Q: What is the target?

A: It is a universal stress protein from Pseudomonadota.

Q: I have the target sequence as: MYKQILLAYDGSKAGQKALLDCQEIAQWSQASLTLIAVTPLYMDLIGVEGGVYDRSLAEHEKEKYTAVLNEGLSQLAAAGHQAKGEVVVGETVDEITKYAKKISADLIVVGHKHLDGWAARWWRGSVSKSLIEHAPCSVLVVITH
And the starting binder, a 71-residue miniprotein, as: PPIDDYPLVIKAVIKEKHITNPYEAAAYSEKRLRNEYGANAELDYDKDLDVIVVNIDGQDILYIPWEELQQ

Here is the predicted structure of the unmutated complex.
């Protein structure tokens, strides 16, 4: 029985389905639920054509991820689930793994959009595979089509 | 069954049948889940990641470390 669930939430369709699955798990097990939103490093905000660091772009991205997190927390609260929320800056797999260890999570939940064709094979849930490889606990991948 | 029941069922099968082989654990647990719980689940073992892979209804995939199922 899972007791401490960490949901990596990005507000996407797959992330919203993962949020619904987490509500269901928490209802059955009365598990604690924590949402994490990972904001990219400032270096990742630099464009392909050679970067110009723009502090307002970095602040905008952080505000965007904070709004996404708060929207997810509000949905859970409306369904009767009080969850903790955390916005972190860094590499997605590293930050999810680090935070899962910090809170002693026994389940990590992520959303993944299923992609057909050649691009799907190359994209191949590189976050999901790397996450499973380094995760300190079970990982649930919620797939949308 | 609820997603958090899958590790419990797998552990029970491992204990009941004295299983030490993760491929057998996946095969026997899949039968138990399908026959006794009506679950539409496929179970496999991934040797490279050392995890039991649970594909639930062709949609959700739960990855459970083999190490955790032996505790």
């Amino acid at each position: 029985m899972y007791k401490q669930i960490l949901l990596a939430y990005d507000g996407s369709k797959a992330g919203q389905k993962a949020l619904l699955d987490c509500q269901e798990i928490a209802q059955w097990s009365q598990a604690s639920l924590t949402l994490i939103a990972v904001t990219p490093l400032y270096m990742d905000l630099i464009g392909v054509e050679g970067g110009v660091y723009d502090r307002s772009l970095a602040e905008h991205e952080k505000e965007k991820y904070t709004a996404v997190l708060n929207e997810g927390l509000s949905q859970l609260a409306a369904a009767g689930h009080q969850a903790k929320g955390e916005v972190v800056v860094g590499e997605t797999v590293d930050e999810i793994t680090k935070y899962a260890k910090k809170i002693s999570a026994d389940l990590i939940v992520v959303g993944h959009k299923h992609l057909d064709g050649w691009a799907a094979r190359w994209w191949r849930g590189s976050v999901s595979k790397s996450l499973i490889e380094h995760a300190p606990c079970s990982v649930l991948v919620v797939i949308t089509h | 069954p609820p997603i958090d029941d899958y590790p419990l069922v797998i552990k029970a099968v491992i204990k009941e049948k004295h299983i030490t082989n993760p491929y057998e654990a996946a095969a026997y647990s899949e039968k138990r889940l399908r026959n006794e719980y009506g679950a539409n689940a496929e179970l496999d073992y991934d040797k490279d990641l050392d995890v039991i892979v649970v594909n639930i209804d062709g949609q959700d995939i739960l990855y459970i470390p083999w190490e955790e199922l032996q505790q």
Where do they meet?

A: The site centers on the target's C-terminal strand, Ser138 to Ile143, alongside which the binder lays its third strand. Nearby are the target's Met1 and Tyr2 and helical residues including Lys17, Asp21, Ile25, Ile132 and Glu133. All structures and binding effects described here come from computation, not experiment. Each mutant is built on and compared with the baseline, the best design so far.

Q: What does p.Pro7Gly do to the starting binder?

A: It is predicted to be harmful. Pro7, in the binder's first helix, rests against target Tyr2, whereas the mutant has no reliably modelled binding position. Glycine removes the ring and frees the backbone, probably costing both packing and rigidity.

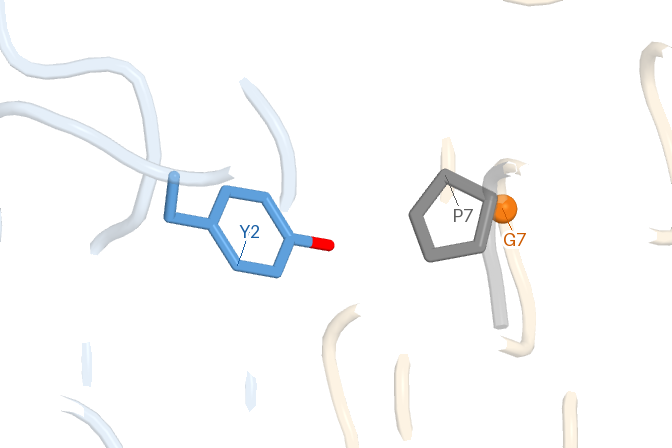
The p.Pro7Gly change beside target Tyr2, with the old side chain in gray, the new in orange and target residues in blue. Here and below, any dashes link polar atoms that lie close in one sampled model; the text goes by what most predictions agree on, which may be fewer bonds.

Q: And p.Gln59Glu, in the loop before the third strand?

A: The calculation strongly disfavors it. Gln59 makes a backbone hydrogen bond with target Ile143; with glutamate, the complex cannot be modelled with confidence. The side chain stays just as long but gains a negative charge, which may be unwelcome next to the binder's own Asp60.

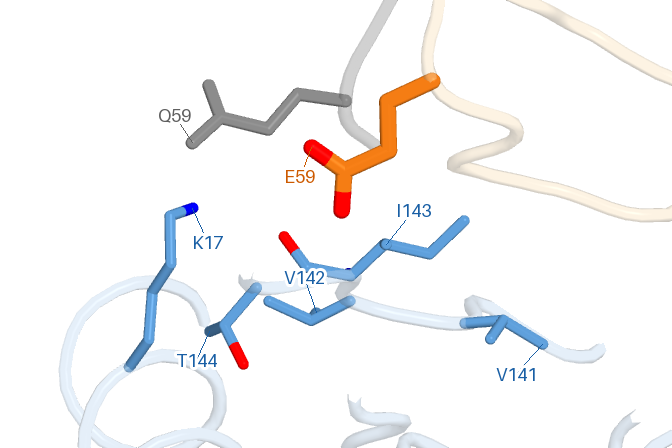
The p.Gln59Glu mutant overlaid on the baseline pose, near target Lys17 and Val141 to Thr144.

Q: How does p.Ile61Gln fare?

A: It is predicted to be very damaging. Ile61, in the third strand, pairs its backbone with target Val141 and presses its side chain against Ile143. The mutant finds no dependable pose. Glutamine could form the same backbone bond, so the likely loss is a nonpolar, beta-branched side chain well suited to a strand.

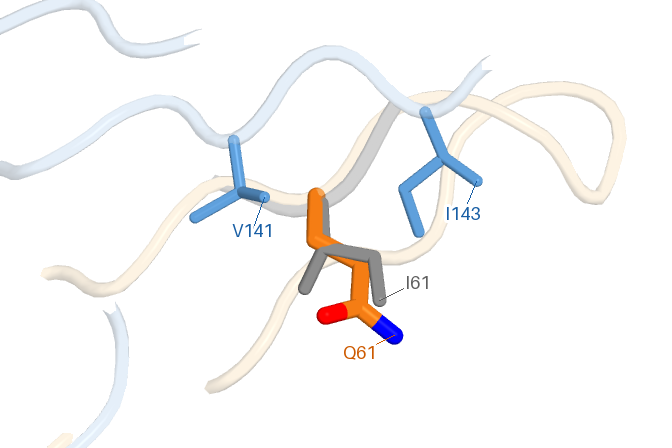
The p.Ile61Gln mutant overlaid on the baseline pose, with target Val141 and Ile143.

Q: What about p.Tyr63Asn, further along that strand?

A: This change is predicted to be very harmful. Tyr63 lies against target Ile132 and Val141 and hydrogen-bonds to Val139, backbone to backbone. The mutant's placement is uncertain, but short, polar asparagine would presumably leave that hydrophobic patch poorly covered.

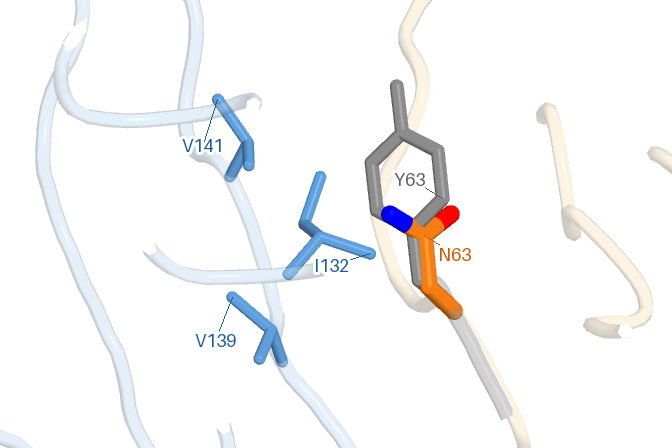
The p.Tyr63Asn mutant overlaid on the baseline pose, with target Ile132, Val139 and Val141.

Q: And p.Tyr63Trp?

A: It is strongly disfavored by the calculation. Tyrosine's contacts with target Ile132, Val139 and Val141 again give way to an uncertain pose. Since both a smaller residue and a larger aromatic do badly, the position seems to depend on tyrosine's particular size and shape.

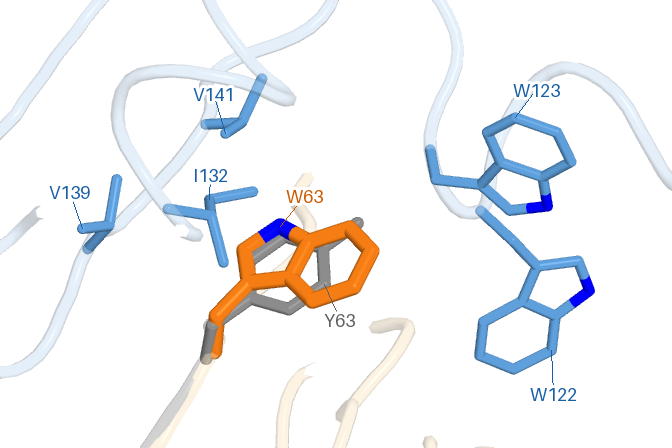
The p.Tyr63Trp change among target Trp122, Trp123, Ile132, Val139 and Val141.

Q: What happens with p.Leu8Tyr, in the first helix?

A: It is predicted to be highly damaging. Leu8 only grazes target Met1, and the mutant yields no trustworthy complex. So light a contact explains little; the ring might disturb how the helix sits on the rest of the binder.

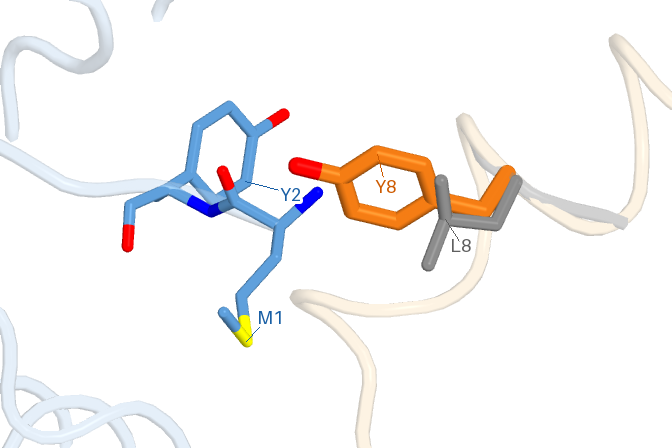
The p.Leu8Tyr mutant overlaid on the baseline pose, near target Met1 and Tyr2.

Q: How does p.Gln59Ser compare?

A: It is predicted to be very helpful, and it becomes the new baseline. Ser59 makes the same backbone hydrogen bond to target Ile143 as glutamine, so no new contact accounts for the gain. A short, uncharged side chain may let this loop settle against the target strand more easily than glutamine or glutamate does.

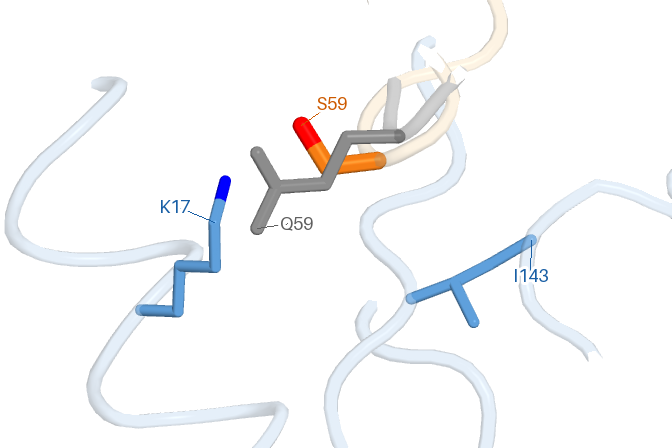
The p.Gln59Ser change near target Lys17 and Ile143.

Q: With Ser59 in place, what does p.Asp44Glu do?

A: It is predicted to be harmless, with no real gain, so Asp44 stays. Neither residue at this position in the binder's first strand keeps a steady contact with the target, and the change preserves the negative charge.

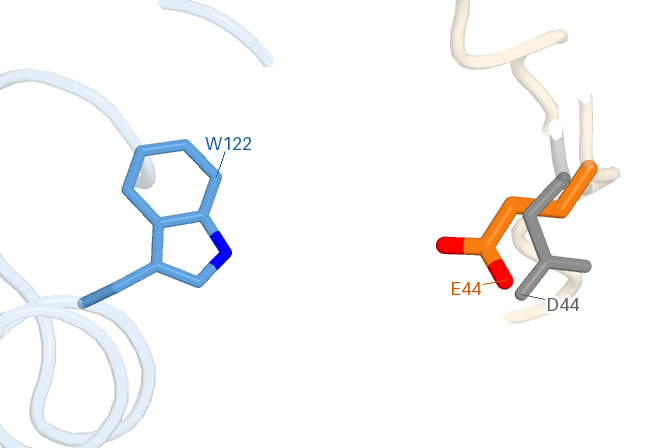
The p.Asp44Glu change, with target Trp122.

Q: And p.Asp44Tyr?

A: The calculation disfavors it heavily. Tyrosine makes no lasting target contact either, but binder Leu49 loses its packing against target Ile132. Replacing a small acid with a bulky ring may shift the loop carrying Leu49, an indirect effect that glutamate seems to avoid.

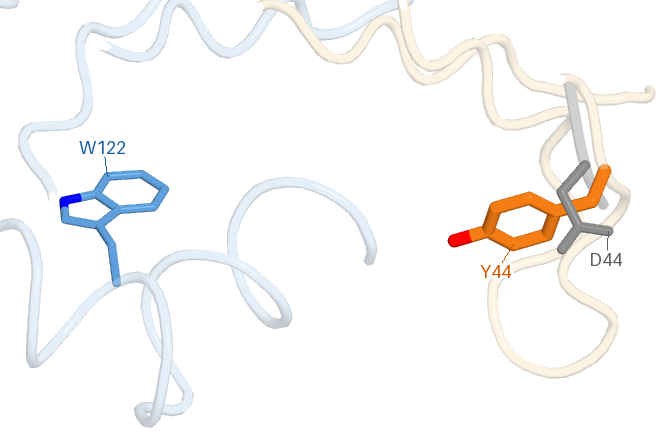
The p.Asp44Tyr change, with target Trp122.

Q: What about p.Val53Tyr, in the second strand?

A: It is predicted to be tolerated, about level with the baseline, and is not kept. Neither side chain engages the target consistently. Elsewhere, binder Asp4 gains a hydrogen bond to the backbone of target Tyr2 while Ser59 loses its bond to target Ile143, and these may offset each other.

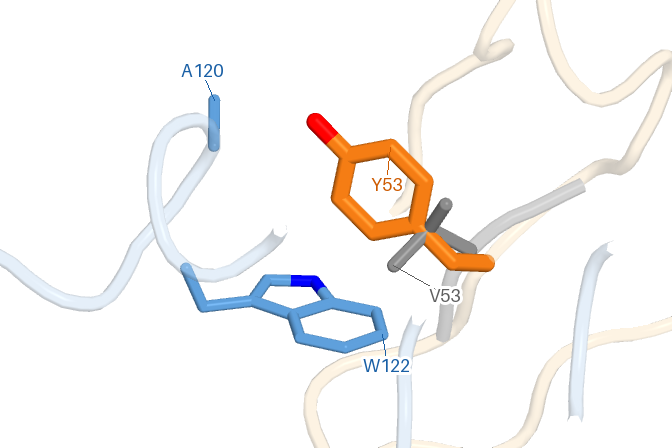
The p.Val53Tyr change, with target Ala120 and Trp122.

Q: And p.Val53Ser?

A: This one is predicted to be very damaging. Serine also lacks a steady target contact, and the same hydrogen bonds are gained and lost as with tyrosine. In addition, binder Ile3 takes over from Pro7 in packing against target Tyr2. Valine and tyrosine both offer nonpolar bulk and suit strands, so serine may give the binder's sheet less support.

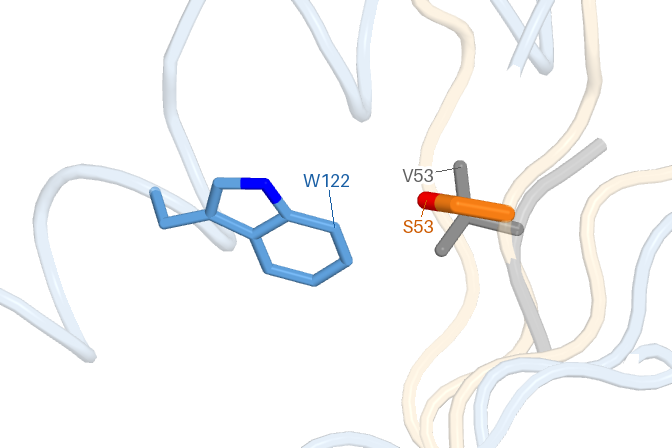
The p.Val53Ser change, with target Trp122.

Q: What is the effect of p.Asp60Asn, in the third strand?

A: It is predicted to be advantageous and joins Ser59 in the baseline. Asp60 forms a salt bridge with target Lys17 but also lies close to the like-charged target Asp21. Asn60 only brushes those residues and target Leu140 to Val142. Relief from repulsion apparently outweighs the lost salt bridge, a reason to examine all of a charge's neighbors.

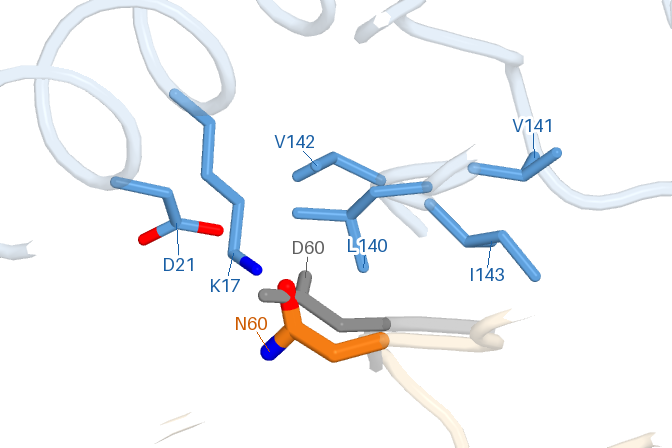
The p.Asp60Asn change near target Lys17, Asp21 and Leu140 to Ile143.

Q: On that baseline, how does p.Pro1Met fare?

A: It is predicted to be harmless but no better, and is not carried forward. Neither proline nor methionine at the binder's N-terminus stays in touch with the target, so the extra hydrophobic surface has no evident partner.

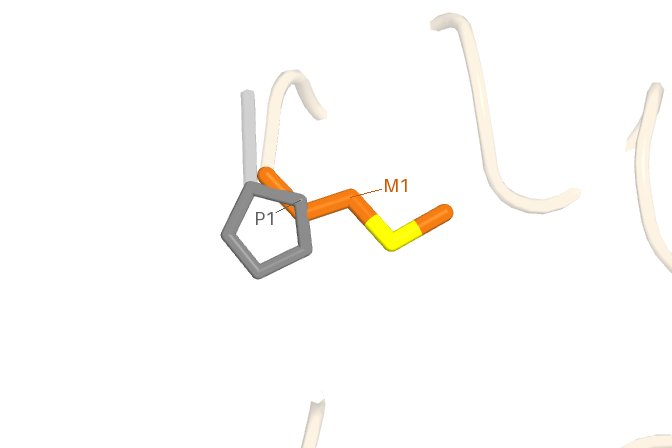
The p.Pro1Met change, with no target residue close enough to be drawn.

Q: What about p.Asp4Glu, in the first helix?

A: The calculation neither favors nor disfavors it, so Asp4 remains. Aspartate hydrogen-bonds to the backbone of target Met1 and Tyr2 and packs against Met1; the longer glutamate leans on Tyr2 instead. Binder Ile3 also loses its contact with target Ile25, and Pro7 its contact with Tyr2. The contacts do not explain the even result, though this region may allow more than one arrangement.

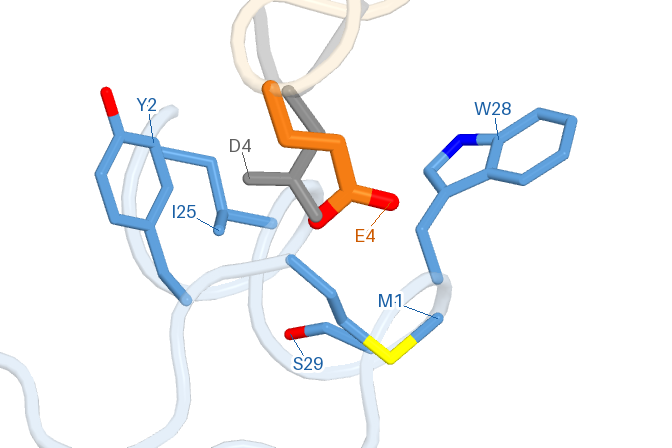
The p.Asp4Glu change near target Met1, Tyr2, Ile25, Trp28 and Ser29.

Q: And p.Gly58Met, in the loop before the third strand?

A: It is predicted to be severely harmful. Gly58 just skims target Ile143 and His145, and with methionine no convincing pose emerges. Glycine allows backbone angles that other residues resist, so methionine may distort the turn or simply lack room.

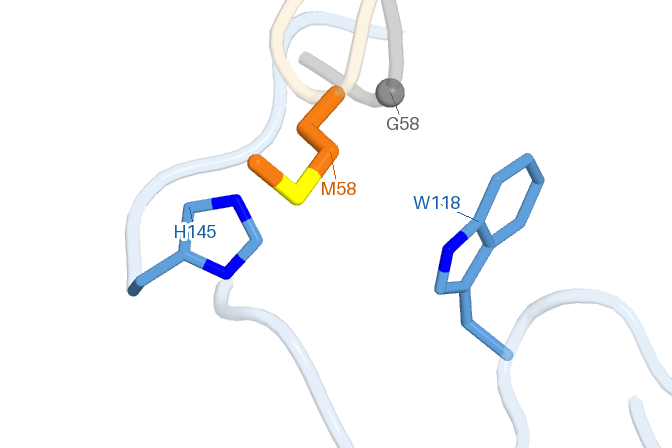
The p.Gly58Met mutant overlaid on the baseline pose, near target Trp118 and His145.

Q: What does p.Ser59Ala do?

A: It is predicted to be tolerated, without improvement, so serine is retained. Alanine preserves the backbone hydrogen bond to target Ile143. Serine's hydroxyl therefore looks dispensable, and its advantage over glutamine and glutamate probably lies in being small.

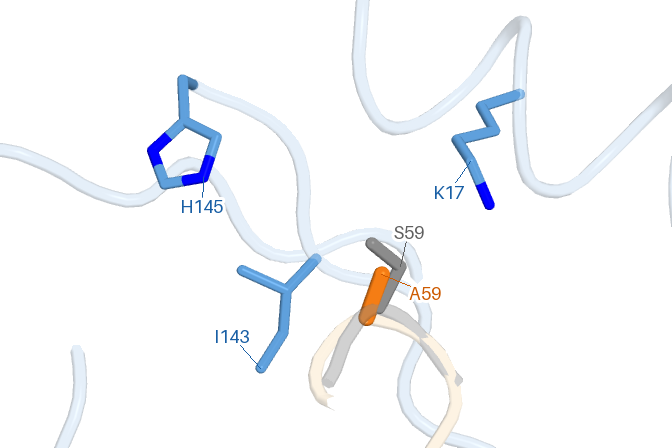
The p.Ser59Ala change near target Lys17, Ile143 and His145.

Q: How about p.Leu49Met, in the loop between the first two strands?

A: It is predicted to be harmless, and the baseline stands. Leu49 sits against target Ile132 and Glu133; methionine keeps both contacts and also reaches target Lys129. Either nonpolar side chain seems to cover this helix adequately, and the added contact brings no computed benefit.

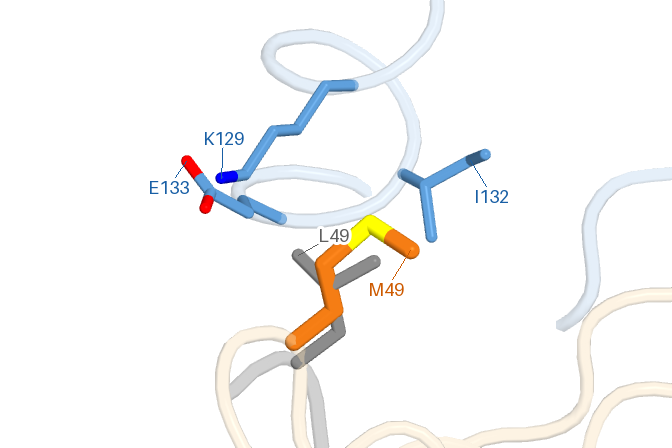
The p.Leu49Met change against target Lys129, Ile132 and Glu133.

Q: Which design comes out best overall?

A: The one carrying p.Gln59Ser/p.Asp60Asn, whose interface is confidently modelled and whose predicted binding is far better than the starting binder's. Its sequence is: PPIDDYPLVIKAVIKEKHITNPYEAAAYSEKRLRNEYGANAELDYDKDLDVIVVNIDGSNILYIPWEELQQ

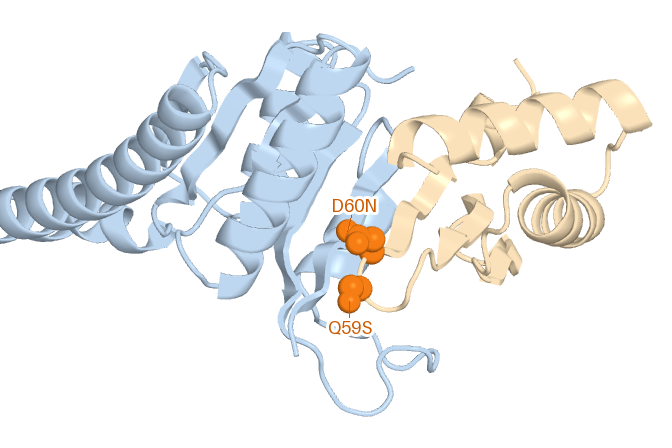
The final complex, with the target in pale blue, the binder in pale orange and the side chains changed by p.Gln59Ser/p.Asp60Asn as orange spheres.

Q: What does this target want from a binder?

A: The predictions favor strand pairing, with binder residues 59, 61 and 63 making backbone bonds to target Ile143, Val141 and Val139. Nonpolar packing supports it: Ile61 on target Ile143, Leu62 on Leu140, and Tyr63 on Ile132 and Val141. Leading into the strand, they favor glycine at 58, a small residue at 59, and neutral asparagine over aspartate at 60, near target Asp21.

On the flanks, leucine or methionine at 49 covers target Ile132, while Ile3, Asp4, Pro7 and Leu8 meet the target's N-terminus, Ile25 and Leu140. Binder Pro65 and Glu68 also contact target Ser138, though their importance is untested.

The predictions argue against glycine at 7, glutamate at 59, glutamine at 61, either asparagine or tryptophan at 63, and added bulk at 8 or 58. They also disfavor tyrosine at 44 and serine at 53, positions that seem to matter through the binder's own structure despite having no steady target contact.